Side-chain swaps in a minibinder against YkuV

The target is the bacterial thiol-disulfide oxidoreductase YkuV.

Target sequence: MPLRIGTPMPDLRGVTEWLNGEPDWESLKGHLVLVHFWSVSCHLCHENMPKVNQWRDTYAPAGLRVIAIHQPRDEWETDVETVKQKAAELGITQPCGIDNLHKVAEAYENQWVPAYYLFDRAGQLRGRTAGYAGLSMLENALKRLFETQ

Starting binder sequence: MSPAAARYLEKLEELVRELRGRDLPDAYRVALERTIASVRESGSPNVEAEPGFSLYVPADASDEELDALVAAGREDYERFLAALRRSR

Nothing here is measured: every structure and every effect on binding is a computed prediction.

The starting binder serves as the reference. The first variant puts valine in place of Leu69, a residue of the binder's third helix that rests against the target's Asn140. Should this swap be made, recognition of the target is predicted to deteriorate sharply. The variant has no dependable placement on the target. Valine is shorter and less comfortable in a helix, so it may support this contact poorly.

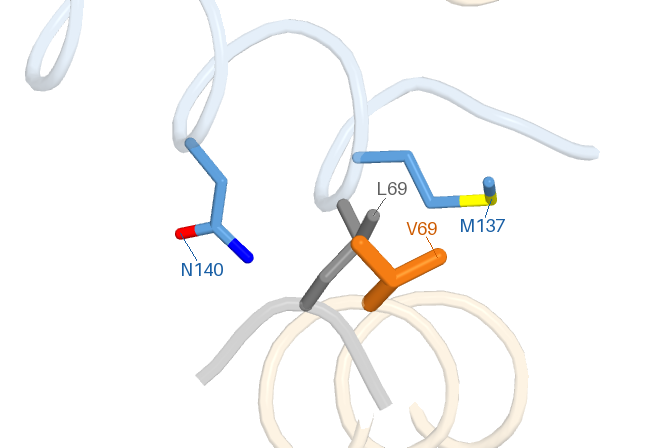
Valine in place of Leu69 near the target's Met137 and Asn140, with the old side chain gray, the new one orange and target residues blue. In every panel, a dashed line is a polar contact in that particular model; the text goes by what most predictions agree on, which may be fewer bonds.

Next comes phenylalanine in place of Tyr56, a binder loop residue that lies against the target's Ile5 and Arg126 and hydrogen-bonds through its backbone to Arg126 and Arg144. The modeled complex suggests that this greatly loosens binding. Its arrangement becomes uncertain. Only a hydroxyl is removed, and since those bonds use the backbone, the contacts do not explain the loss.

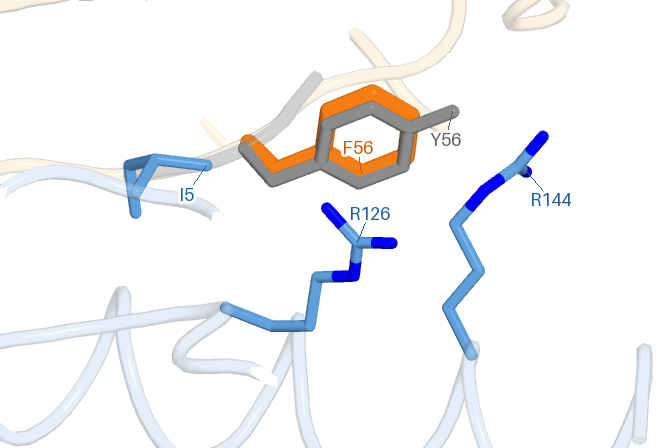
Phenylalanine in place of Tyr56, with the target's Ile5, Arg126 and Arg144.

Another variant has arginine in place of Ala72 and aspartate in place of Glu75, both in the third helix. Ala72 nestles against the target's Ser136 and Met137, while Glu75 grazes Ser136. If both swaps are applied, predicted binding drops steeply. No clear docking emerges. Arginine may be too bulky where the helix comes so close, though the aspartate could also contribute.

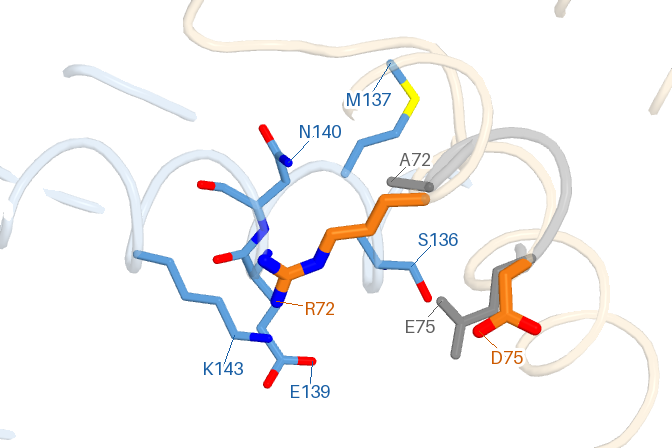
Arginine in place of Ala72 and aspartate in place of Glu75, laid onto the reference pose near the target's Ser136, Met137 and Asn140.

Near the end of that helix, leucine goes in place of Arg86, which forms a salt bridge with the target's Glu47. This variant's predicted binding underperforms the reference. Leu86 makes no lasting contact with the target, and losing the charge pair is the likely cost.

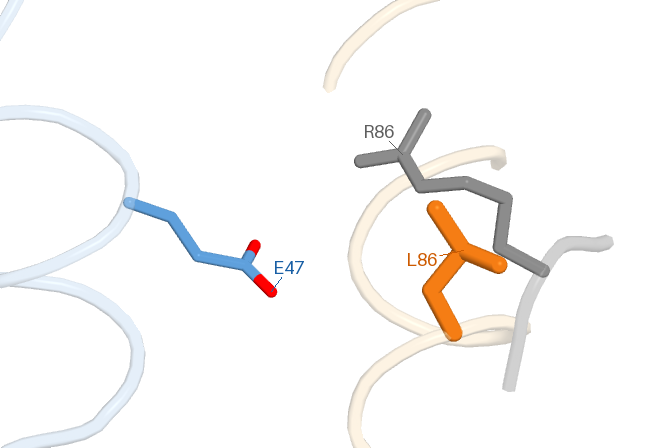
Leucine in place of Arg86, with the target's Glu47.

The next variant pairs alanine in place of Glu48 with leucine in place of Ala72. Glu48, on the binder's first strand, lies along the target's Arg4 and Ile5 and hydrogen-bonds to the Ile5 backbone; Ala72 meets the target's Ser136 and Met137. Introduced together, the swaps give a severely compromised predicted affinity. The binder's position is unresolved. A lost hydrogen bond, crowding at position 72, or both could be responsible.

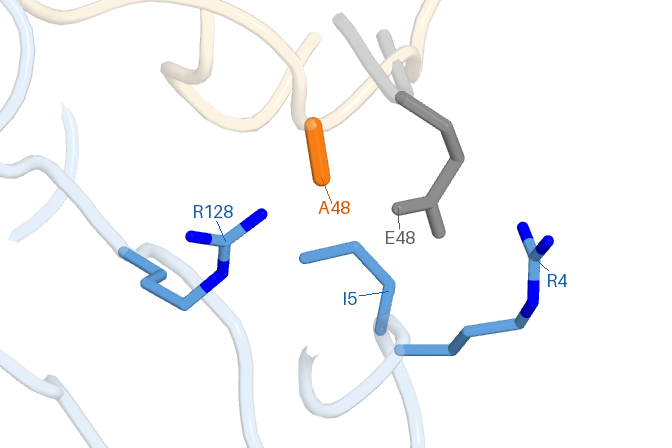
Alanine in place of Glu48, laid onto the reference pose near the target's Arg4, Ile5 and Arg128.

Now phenylalanine goes in place of Val16 and methionine in place of Phe80. Val16, in the first helix, has no persistent target contact, while Phe80, in the third, leans on the target's Tyr132. Should both swaps be made, recognition is expected to improve, and this variant becomes the reference. Met80 reaches the target's Ala133 as well as Tyr132, and the binder's Glu50 gains a salt bridge with the target's Arg128. Flexible methionine may fit this loop better than a rigid ring. Phe16 stays off the interface but could act through the binder's fold, so neither swap earns sole credit.

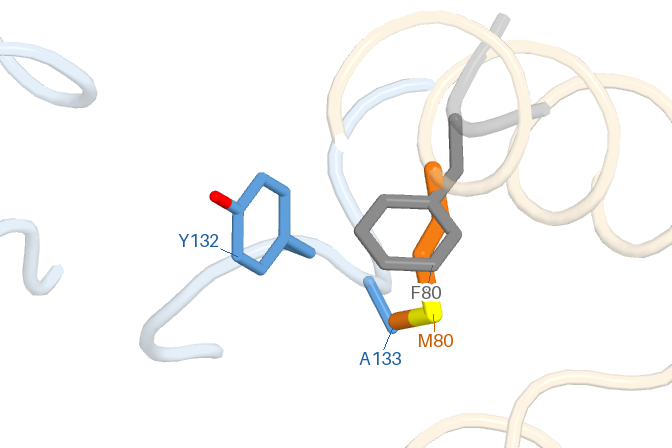
Methionine in place of Phe80, with the target's Tyr132 and Ala133.

Onto this reference go phenylalanine in place of Pro58, a loop residue that brushes the target's Arg144, and glutamine in place of Arg86, the partner of the target's Glu47. The modeled complex suggests much looser binding. The docking is unreliable. Glutamine, like leucine earlier, cannot form the salt bridge, and removing proline may also unsettle the loop.

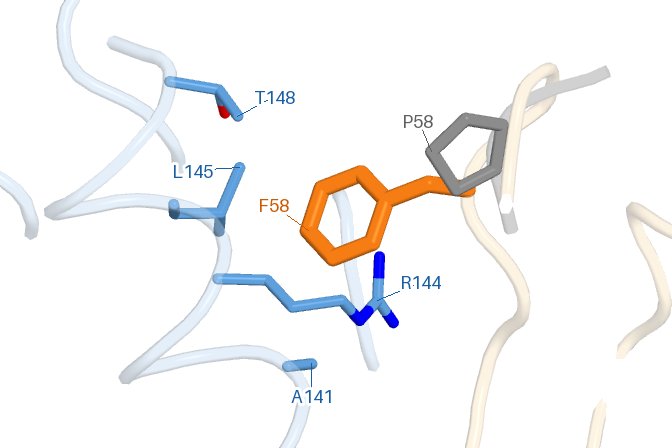
Phenylalanine in place of Pro58, laid onto the reference pose near the target's Ala141, Arg144, Leu145 and Thr148.

The third helix next receives tryptophan in place of Glu75 and glycine in place of Ala83. In the reference, Glu75 touches and hydrogen-bonds to the target's Ser136, and Ala83 sits against the target's Tyr132. If these swaps are applied, computed binding falls a long way. No trustworthy arrangement results. Tryptophan probably forfeits the hydrogen bond, while glycine removes a methyl contact and tends to weaken helices.

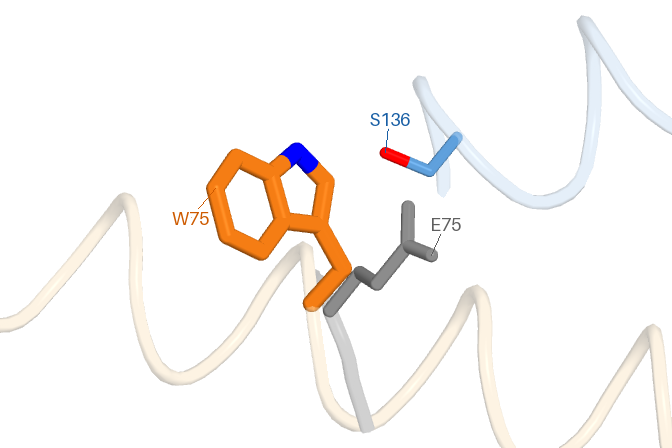
Tryptophan in place of Glu75, with the target's Ser136.

Another variant puts lysine in place of Leu69, the neighbor of the target's Asn140. Its predicted binding falls far short of the reference. Again the binder cannot be placed with assurance. Taken with valine, this suggests that the position needs both leucine's reach and its nonpolar character.

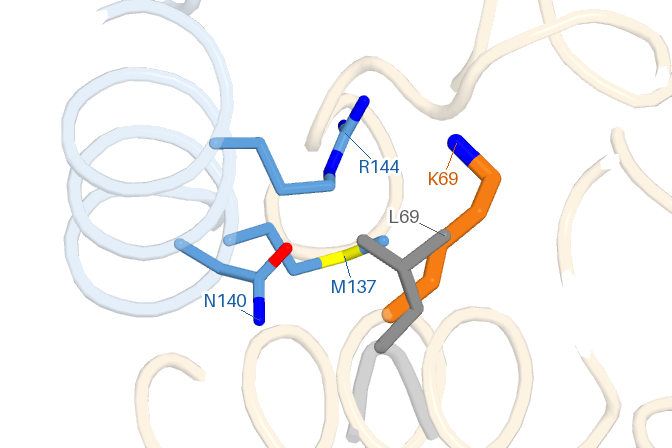
Lysine in place of Leu69, laid onto the reference pose near the target's Met137, Asn140 and Arg144.

Threonine then goes in place of Asn46, a binder loop residue with no regular target contact. Introduced into the binder, it gives an improved predicted affinity, and the variant becomes the reference, retaining Phe16 and Met80. Thr46 now touches the target's Ile5, although the binder's Phe53 loses contact with the target's Thr129. Threonine's methyl group plausibly suits isoleucine better than asparagine's polar amide does.

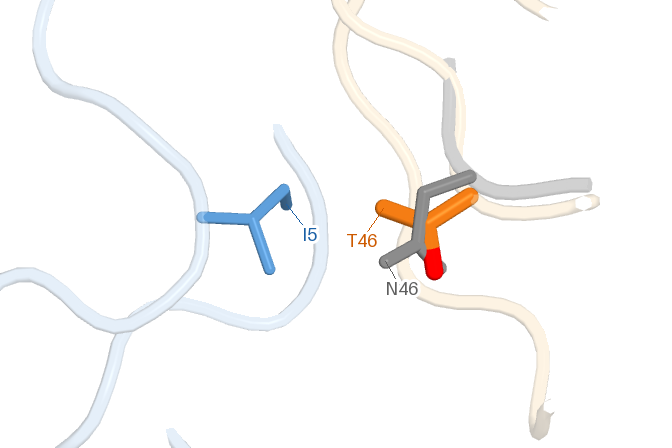
Threonine in place of Asn46, with the target's Ile5.

The following variant has glutamine in place of Tyr56, which lies against the target's Ile5 and Arg126, and threonine in place of Leu69, beside the target's Asn140. Should both swaps be made, predicted recognition deteriorates greatly. The complex is poorly defined. Each position has already proved sensitive alone, and both swaps trade nonpolar surface for a smaller polar group.

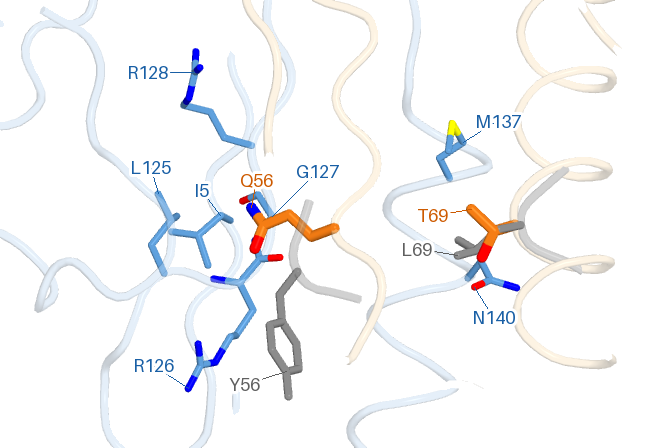
Glutamine in place of Tyr56 and threonine in place of Leu69, laid onto the reference pose near the target's Ile5, Arg126, Met137 and Asn140.

Next is methionine in place of Glu48, which contacts the target's Arg4 and Ile5 and bonds to the Ile5 backbone. The modeled complex suggests that this loosens binding substantially. Met48 keeps both neighbors but loses the hydrogen bond. The binder's Asp60 and Glu65 gain salt bridges with the target's Arg144, while its Tyr56 loses a backbone bond to that arginine. Glutamate's ability to bond to the target backbone seems to matter more than the new charge pairs.

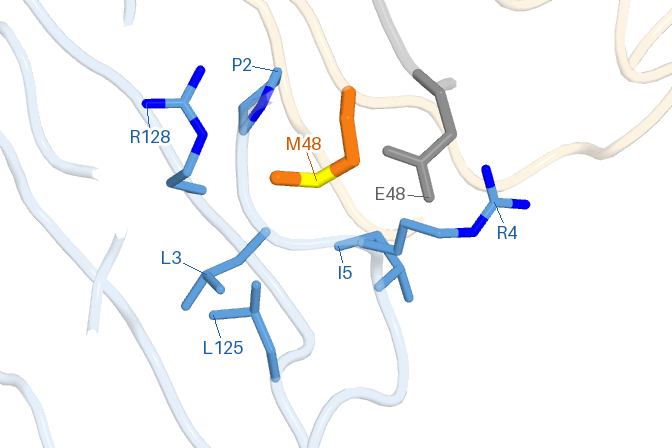
Methionine in place of Glu48, with the target's Arg4, Ile5 and Arg128.

Phenylalanine now goes in place of both Tyr56, next to the target's Ile5 and Arg126, and Ala72, next to the target's Ser136 and Met137. If this pair is applied, binding is predicted to go down sharply. No convincing placement is found. Phe56 was damaging alone, so this says little about position 72, although crowding there is plausible.

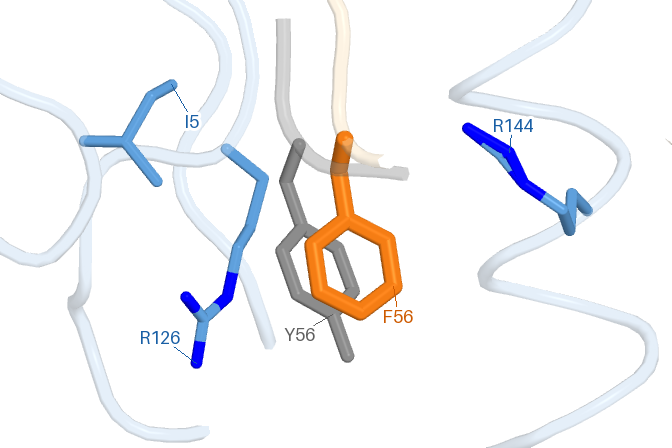
Phenylalanine in place of Tyr56, laid onto the reference pose near the target's Ile5, Arg126 and Arg144.

At the turn into the binder's second strand come glutamate in place of Pro51 and alanine in place of Gly52. The Pro51 backbone hydrogen-bonds to the target's Arg128, and Gly52 pairs with the backbone of the target's Ala130. This variant's predicted binding outperforms the reference, so both swaps are carried forward. Glu51 keeps its backbone bond and adds contact with the target's Pro2, while Ala52 gives up the pairing and only skims the surface. The binder's Glu50 gains a backbone bond to the target's Arg128, and its Phe53 regains the target's Thr129, though Met80 loses the target's Ala133. The turn may settle more favorably, but the two swaps cannot be separated.

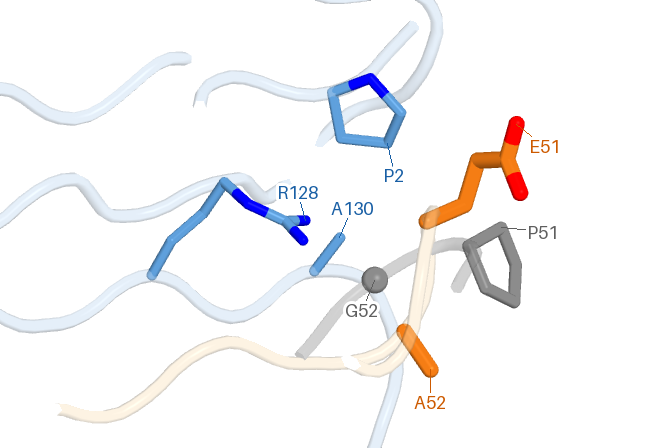
Glutamate in place of Pro51 and alanine in place of Gly52, with the target's Pro2, Arg128 and Ala130.

The next variant has alanine in place of Glu51, which touches the target's Pro2 and bonds to Arg128, and methionine in place of Leu55, a second-strand residue lightly touching the target around Gly127 and Met137. Introduced together, they give a badly compromised predicted affinity. Met55 presses against the target's Gly127, Met137 and Leu138, but Ala51 merely grazes Arg128, and the binder's Ser54 no longer rests against that arginine. The weakened hold on Arg128 may outweigh the added nonpolar contact.

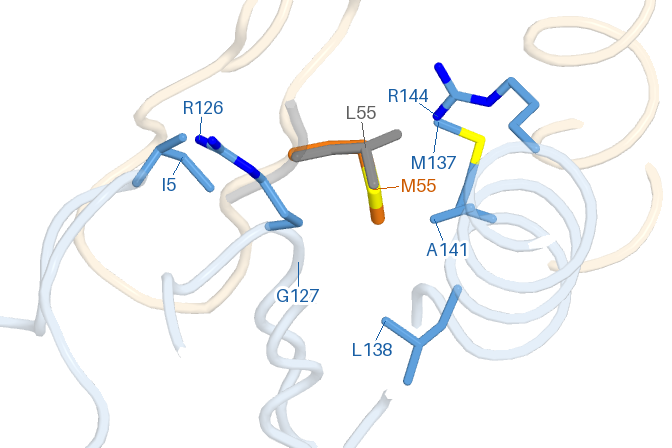
Methionine in place of Leu55, with the target's Gly127, Met137 and Leu138.

The first strand then takes tryptophan in place of Glu48, bonded to the target's Ile5, and valine in place of Glu50, whose backbone bonds to the target's Arg128. Should both swaps be made, recognition is expected to deteriorate markedly. The binder's orientation is left in doubt. As with alanine and methionine, position 48 loses its carboxylate, and two negative charges vanish near target arginines.

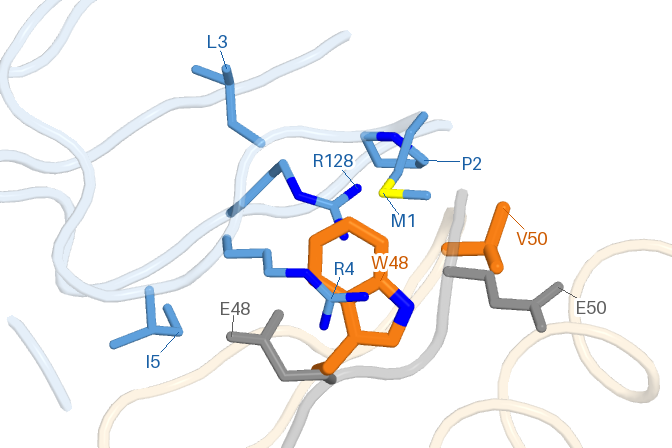
Tryptophan in place of Glu48 and valine in place of Glu50, with the target's Arg4, Ile5 and Arg128.

Another variant combines leucine in place of Glu50, again at the target's Arg128, with tryptophan in place of Arg79, a third-helix residue now just brushing the target's Leu135. The modeled complex suggests far looser binding. Its geometry cannot be relied on. Lost charge near Arg128 or the bulky new ring could explain this.

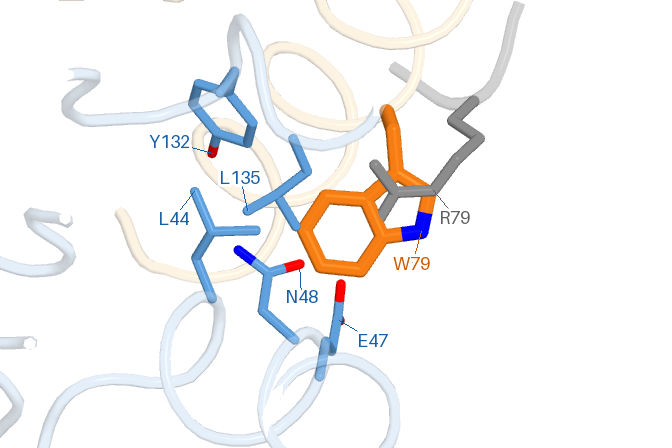
Tryptophan in place of Arg79, laid onto the reference pose near the target's Asn48, Tyr132 and Leu135.

The best design overall carries Phe16, Thr46, Glu51, Ala52 and Met80. It is predicted to bind far better than the starting binder, with a confidently modeled interface.

Final binder sequence: MSPAAARYLEKLEELFRELRGRDLPDAYRVALERTIASVRESGSPTVEAEEAFSLYVPADASDEELDALVAAGREDYERMLAALRRSR

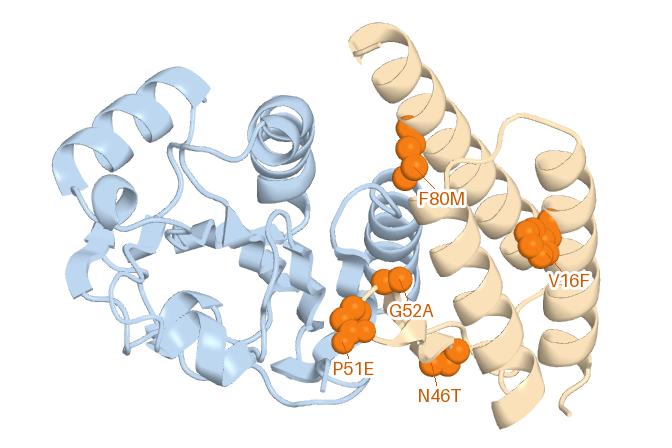
The whole final complex, with the target pale blue, the binder pale orange and the side chains that differ from the start as orange spheres.

The predictions favor a binder that holds two neighboring parts of YkuV. In one, the binder's Ser54 and Tyr56 pair with the backbone of the target's Arg128 and Arg126, while Thr46, Glu48 and Tyr56 gather around the target's Ile5. Here they favor tyrosine at binder position 56, a hydrogen-bonding glutamate at 48 and threonine at 46. Glutamates at 50 and 51 and alanine at 52 also appear suitable, though none is tested alone.

In the other, the binder's Asp76 caps the target helix beginning at Leu135, and its Phe53 lies against the target's Met137; neither is varied. The predictions favor leucine at binder position 69 and, from paired swaps only, a small side chain at 72 and methionine at 80. Arginine at 86 is preferred to leucine, although its salt bridge is not among the final contacts. They disfavor shortening or charging Leu69, removing the hydroxyl of Tyr56, and trading interface glutamates for nonpolar side chains, even when new contacts appear elsewhere.